The target was a response regulatory domain-containing protein from an unclassified Bacteriovorax, possibly just one domain of it. Its site combined a helix face with neighbouring loops, and the binder was a 74-residue helical miniprotein. Structures and outcomes alike were computed, so every statement about binding is a prediction from a modelled interface, not a measurement.

Target sequence: MASKIVLVDDDDKIAELSGQSLISKGYDVTIFTEPALAIEFILTHSDVDIIITDNIMPGINGQELIEKCYEERPDLKFILATGDDSSGIEISQYNNSVVIVPKPFKRKDLIDAIEAFK

Starting binder: MSDEERMREVAEEAKGRTRSPRLRDLIQSVAESALGLIRFYEAHGGEAGERSYRRYRDMLAVLEDVRDDPIENQ

Backbone model:
């Protein structure tokens, strides 16, 4: 029952610590600090199931990442981690494939979202 | 207690629950980044100050998780 997870966060220290934290709970996590590289990996690895992405990132933000990946792979599930910019985010177009987790979050919040897709 | 004191305390507690030297160094690096963010938002208002405060809060939450449910490296 291991989901293959991609974690995207431009803060490299937080990305690694959060990724290791999930790995310690038995999840298969691949970490990216650049959204463009994450998108390329996701779209070339059909075994990826779940994307955890921060929203505010330089260049490609989390909403743009979701849009690009969902267009090609509508089977993907997304967890969008949002801070104070979460109001007005529209996700109804993704057929319940996107869950918003407000920041600051705990590992439990991410795990609850991951397990809710199952 | 001050935001700086809280961050230092949580970082030391998380490091105390972590055996891997690499992970302890990572925890310390996160704490140092957060201390810089605290100093920034204490000196600056507006959107940049608010963004720095939120990033500090995010870092604090991650370290609190590591303190409360430690990462085991083998």
């Amino acid at each position: 029952m291991a989901s293959k997870i991609v974690l995207v966060d431009d803060d490299d220290k937080i990305a690694e610590l959060s990724g290791q934290s999930l790995i310690s709970k038995g999840y298969d996590v691949t970490i990216f600090t650049e959204p463009a590289l994450a998108i390329e990996f996701i779209l070339t690895h059909s075994d990826v199931d779940i994307i955890i992405t921060d929203n505010i990132m330089p260049g490609i933000n989390g909403q743009e990442l979701i849009e690009k990946c969902y267009e090609e792979r509508p089977d993907l599930k997304f967890i969008l981690a949002t801070g104070d910019d979460s109001s007005g985010i529209e996700i109804s177009q993704y057929n319940n494939s996107v869950v918003i987790v407000p920041k600051p979050f705990k590992r439990k919040d991410l795990i609850d979202a991951i397990e809710a897709f199952k | 207690m001050s935001d700086e004191e809280r961050m230092r305390e949580v970082a030391e507690e998380a490091k105390g629950r972590t055996r891997s030297p690499r992970l302890r160094d990572l925890i310390q690096s996160v704490a140092e980044s957060a201390l810089g963010l605290i100093r920034f938002y204490e000196a600056h208002g507006g959107e940049a100050g608010e963004r720095s405060y939120r990033r500090y809060r995010d870092m604090l939450a991650v370290l609190e998780d590591v303190r409360d449910d430690p990462i085991e490296n083998q």

On the target, the helix presented hydrophobic Ile14 and Leu17 beside charged Lys13 and Glu16. Nearby lay acidic Asp11 and Asp84, and a basic stretch from Lys103 to Arg107. The binder met this surface with its second and third helices and its tail. Every mutation below was in the binder, and each round was built on and compared with the running best.

We begin with Val30→Leu + Leu63→Glu. Val30 had rested against the target's Lys13 and Ile14, while Leu63 only grazed its Leu17. The variant was predicted to bind far worse. It could not be placed reliably on the target, so its contacts were unknown. A charge in place of a hydrophobic helix residue may have disturbed the fold, but either mutation could have been responsible.

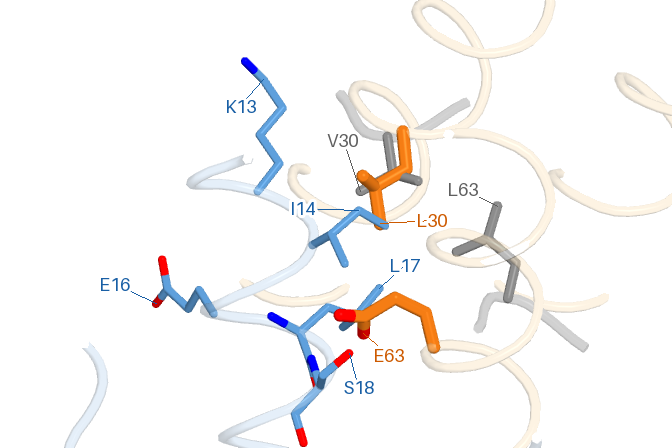
Val30→Leu + Leu63→Glu laid onto the earlier pose near target Lys13, Ile14 and Leu17, with old side chains gray, new ones orange and target residues blue. Each close-up shows one of several predicted models, with close polar atoms joined by dashes; the text counts only contacts that most of the models share.

Round two tried Leu26→Tyr + Arg57→Ser. Leu26 had covered the target's Lys13, Glu16 and Leu17, and Arg57 had brushed its Pro104. Predicted binding was about the same, and the starting design remained the running best. Both replacements kept their predecessors' partners, suggesting that the ring found room but added little.

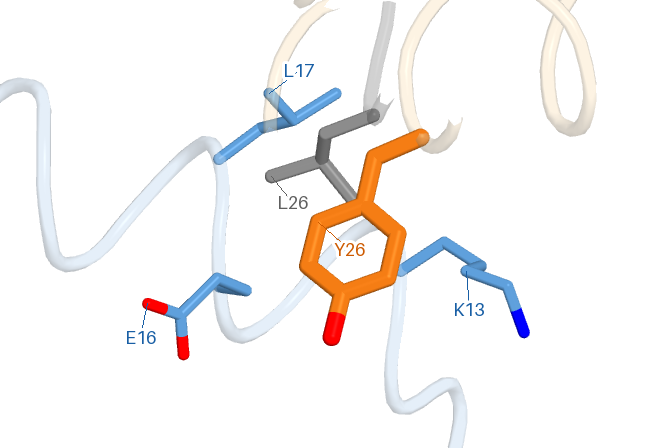
Leu26→Tyr beside target Lys13, Glu16 and Leu17.

Next came Asp58→Gln, removing an aspartate that formed a salt bridge with the target's Lys103. This was predicted to be advantageous and became the running best. The glutamine lay against the target's Pro104 and Phe105 and hydrogen-bonded to the Phe105 backbone, while binder Arg57 settled onto Pro104. A longer, neutral side chain able to donate a hydrogen bond apparently suited this loop better than a charge pair.

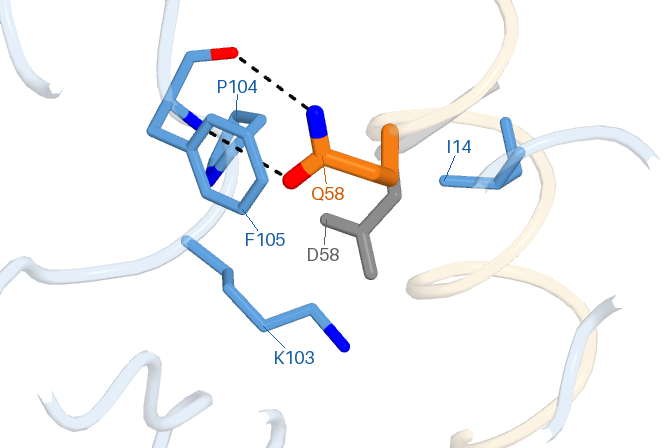
Asp58→Gln with target Ile14, Lys103, Pro104 and Phe105.

Round four combined Arg54→Gln + Met59→Lys. Arg54 had paired with the target's Asp84, and Met59 had touched its Ile14. The result was expected to be a stronger binder, and both mutations were carried forward. Gln54 gave up the salt bridge and leaned on the target's Gly83, while Lys59 kept the Ile14 contact and added a salt bridge to Asp11. Lysine's hydrocarbon stem and charged tip plausibly served both neighbours, though this round could not divide the credit.

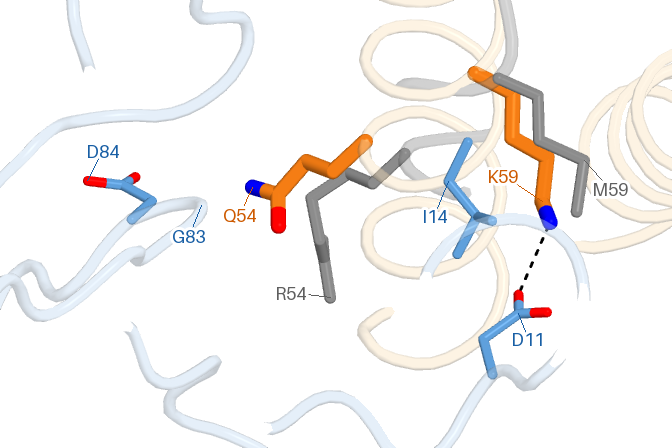
Arg54→Gln + Met59→Lys with target Asp11, Ile14, Gly83 and Asp84.

In Arg22→Ala + Gln58→Met, the arginine had bridged to the target's Glu16. The glutamine by then touched its Lys103 and Phe105, still with the backbone hydrogen bond. Predicted binding was weaker. Ala22 made no lasting contact, and Met58 lay along target residues 103 to 105 without the hydrogen bond. Either polar loss could have contributed.

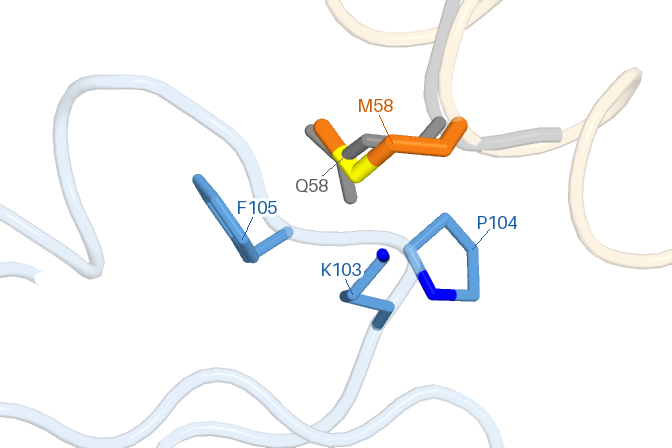
Gln58→Met against target Lys103, Pro104 and Phe105.

Val62→Leu enlarged a residue seated on the target's Ile14 and Leu17. It was predicted to be tolerated, with no clear gain, and was not kept. Leucine also reached the target's Phe105, but binder Leu26, Ile27 and Val30 each lost a contact, so the extra bulk may simply have redistributed the packing.

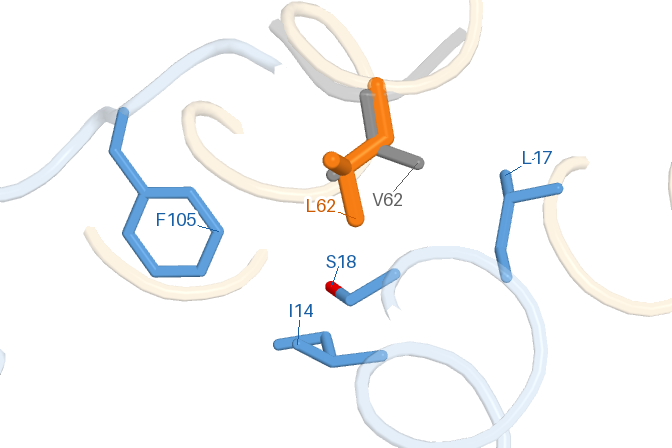
Val62→Leu among target Ile14, Leu17, Ser18 and Phe105.

Round seven, Lys59→Leu, replaced the lysine that spanned the target's Asp11 and Ile14. This design was expected to be a weaker binder. Leucine kept Ile14 but could not pair with Asp11, and some second-helix contacts slipped. The positive charge therefore seemed useful here.

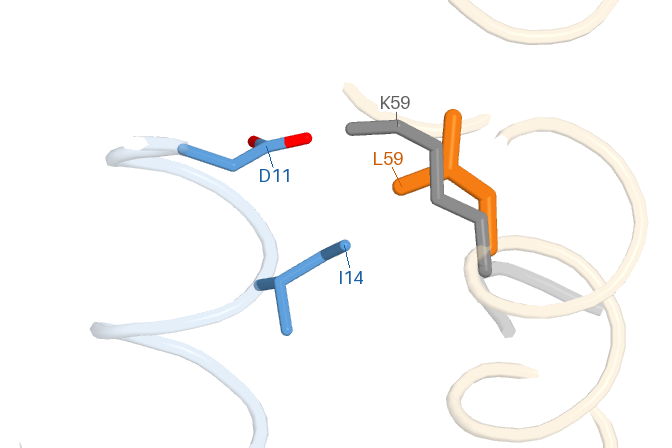
Lys59→Leu near target Asp11 and Ile14.

Then came Gln58→Arg + Asp69→Asn. Gln58 had held the target's Phe105 backbone, and Asp69 had formed salt bridges with its Lys25 and Arg107. The pair was predicted to be severely damaging. Arg58 found salt bridges to the target's Asp9 and Asp54, but lost the backbone bond and sat close to positively charged Lys103. Asn69 retained only a backbone hydrogen bond to Arg107. The new charge pairs evidently did not offset the combined costs.

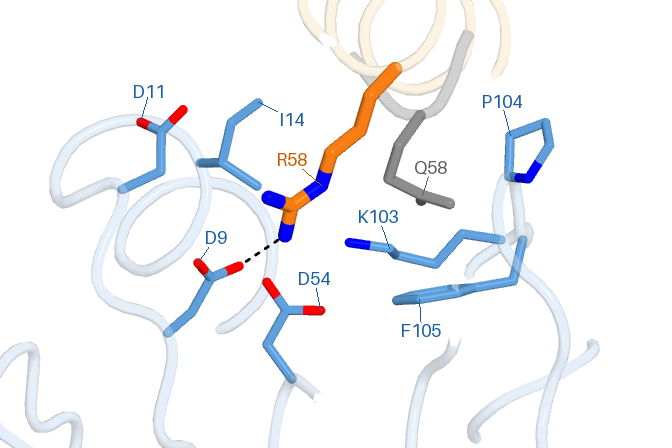
Gln58→Arg among target Asp9, Asp54, Lys103 and Phe105.

Gln58→Leu changed that same glutamine, with its Lys103 and Phe105 contacts, on its own. Predicted binding was far weaker. Leucine fitted against the target's Lys103, Pro104 and Phe105 but could not donate a side-chain hydrogen bond, and binder Asp65 lost its salt bridge to target Lys106. Packing alone appeared to be a poor substitute for the amide.

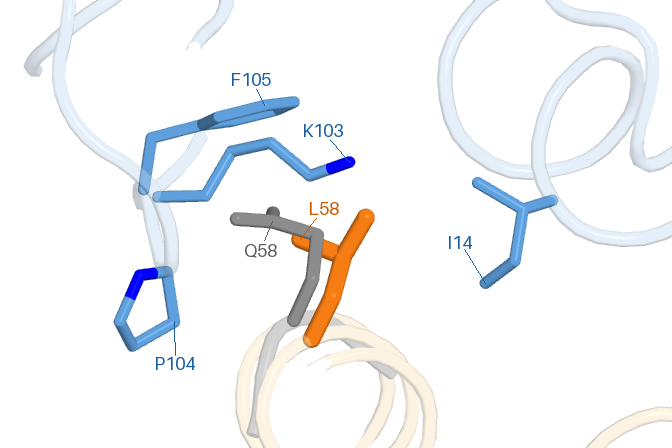
Gln58→Leu with target Ile14, Lys103, Pro104 and Phe105.

Round ten made Arg57→Ala + Asp65→Arg. Arg57 had touched the target's Pro104, while Asp65 had bridged to its Lys106 and hydrogen-bonded with Arg107, including that residue's backbone. The variant was predicted to bind much worse. Ala57 lost touch with the target, Arg65 merely lay against Lys106, and binder Gln58 lost its hold on Phe105. Reversing a charge beside a basic stretch was a likely cause, although not isolated.

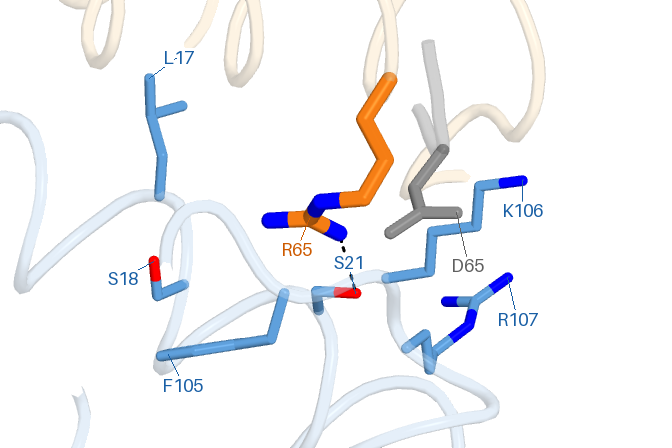
Asp65→Arg near target Phe105, Lys106 and Arg107.

Glu12→Ala altered a first-helix residue with no persistent target contact. Predicted binding was essentially unchanged, and the running best stood. Alanine made no steady contact either, as suited a position away from the interface.

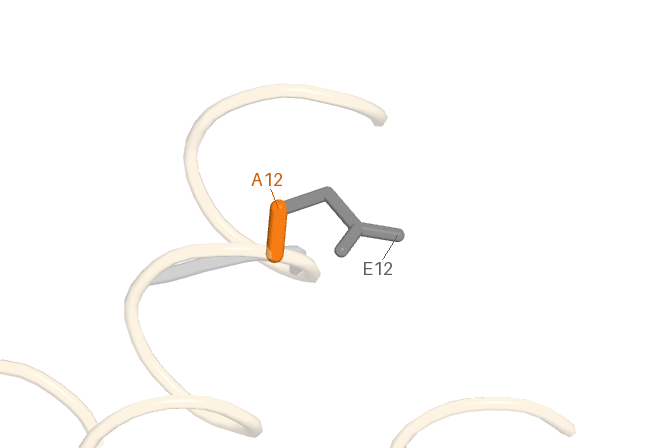
Glu12→Ala, with no target residue close enough to draw.

Asp65→Leu took away only the aspartate that engaged the target's Lys106 and Arg107. This was expected to be a much weaker binder. Leucine still touched both, but the salt bridge and hydrogen bonds vanished, as did binder Gln58's bond to Phe105. Since that bond was also lost in round ten, Asp65 probably helped hold the helix in register along this stretch.

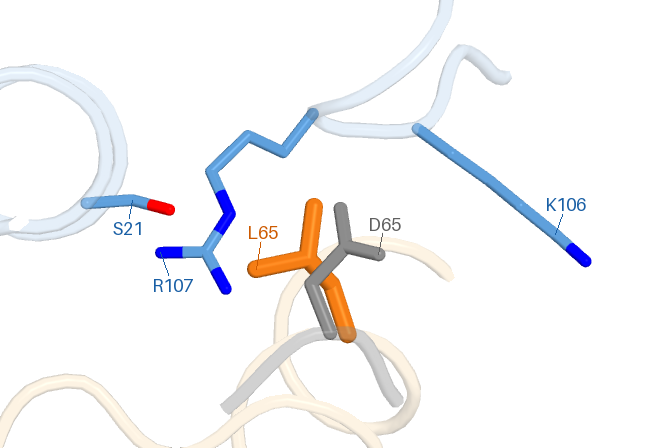
Asp65→Leu beside target Ser21, Lys106 and Arg107.

Ser29→Ala removed the hydroxyl from a residue touching the target's Lys13. The mutation was predicted to be tolerated, without improving on the running best. Alanine kept the contact, so the hydroxyl seemed dispensable.

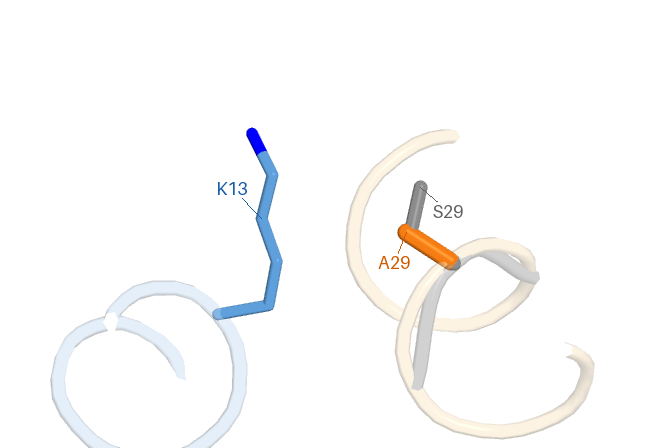
Ser29→Ala next to target Lys13.

Round fourteen paired Arg57→Pro + Ile71→Val. Arg57 had lain on the target's Pro104, and Ile71 across its Gln20, Ser21 and Ser24. Predicted binding fell far below that of the running best. Pro57 still met Pro104 and Val71 lost only Ser24, too little to explain such a drop. Proline lacks the backbone NH that a helix relies on, so it may have strained the third helix.

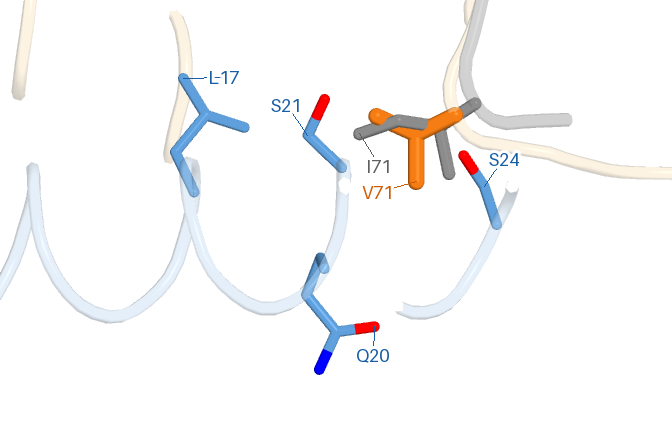
Ile71→Val with target Leu17, Gln20, Ser21 and Ser24.

Val30→Glu replaced a valine nestled among the target's Lys13, Ile14 and Leu17. The design was predicted to bind worse. Glutamate kept only Ile14 and came close to the target's Asp11, while binder Ile27 and Val66 lost Leu17. Charge repulsion and a disrupted hydrophobic patch probably both mattered.

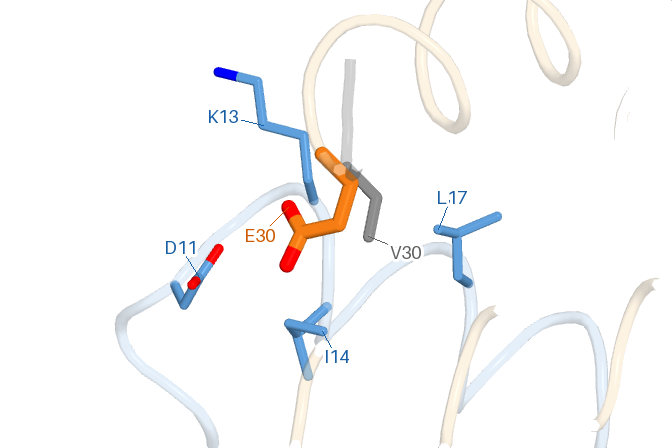
Val30→Glu among target Asp11, Lys13, Ile14 and Leu17.

With Gln58→Tyr, a ring replaced the amide bonded to the target's Phe105 backbone. This was predicted to be damaging. Tyrosine touched the target's Ile14, Lys103 and Phe105 but made no such bond, again suggesting that added surface could not replace it.

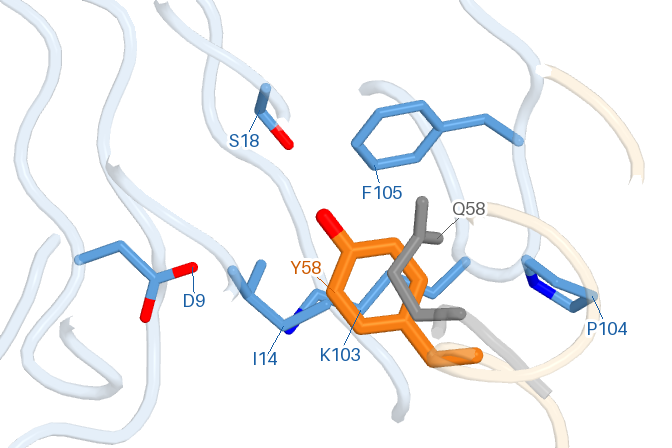
Gln58→Tyr with target Ile14, Lys103, Pro104 and Phe105.

Round seventeen tried Leu26→Phe + Gln74→Met. Leu26 had spanned the target's Lys13, Glu16 and Leu17, whereas Gln74 had no stable partner. Predicted binding was much weaker. Phe26 lost Lys13, and Met74 reached the target's Leu17 and Gln20. Binder Ile27 and Val66 lost Leu17, and Asp65 its salt bridge. Because tyrosine at 26 had been tolerated in an earlier design, a ring alone was an unconvincing explanation; the methionine may have crowded Leu17.

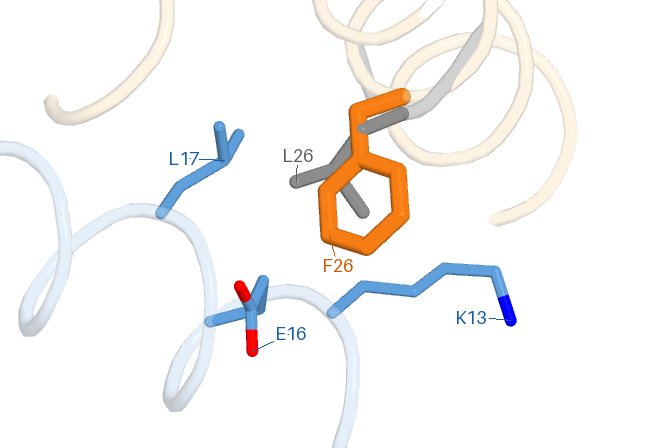
Leu26→Phe against target Lys13, Glu16 and Leu17.

The overall best was therefore the round-four design, carrying Arg54→Gln + Asp58→Gln + Met59→Lys. It was predicted to bind far better than the start, with a confidently modelled interface.

Final binder: MSDEERMREVAEEAKGRTRSPRLRDLIQSVAESALGLIRFYEAHGGEAGERSYQRYRQKLAVLEDVRDDPIENQ

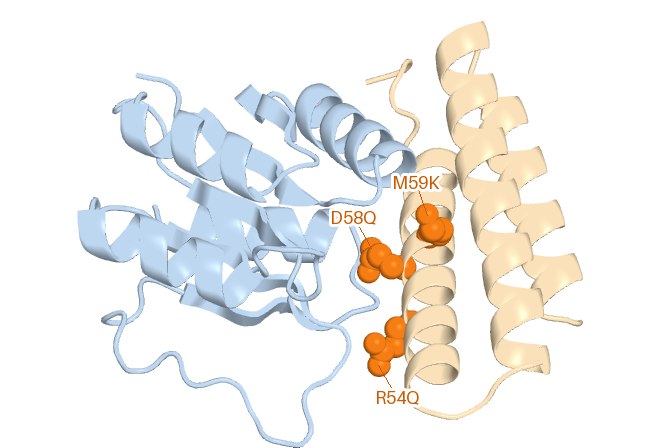
The final complex, with the target pale blue, the binder pale orange and side chains that differ from the start as orange spheres.

So what did this target want? The predictions favored compact hydrophobic side chains at binder positions 26, 27, 30, 62 and 66, covering the target's Ile14 and Leu17, with no gain seen from enlarging those tested. They favored glutamine at 58 to reach the Phe105 backbone, lysine at 59 to span Ile14 and Asp11, and aspartate at 65 to engage Lys106 and Arg107. Binder Arg22 and Asp69 supplied further salt bridges, though neither was tested alone, and positions 12 and 29 accepted alanine.

The predictions argued against an acid at 30, near the target's Asp11, and against hydrophobic replacements at 58, 59 or 65. Less certainly, because other mutations accompanied them, they disfavored proline at 57, glutamate at 63 and arginine at 58 or 65. Overall, they favored a snug hydrophobic centre edged by well-placed polar groups.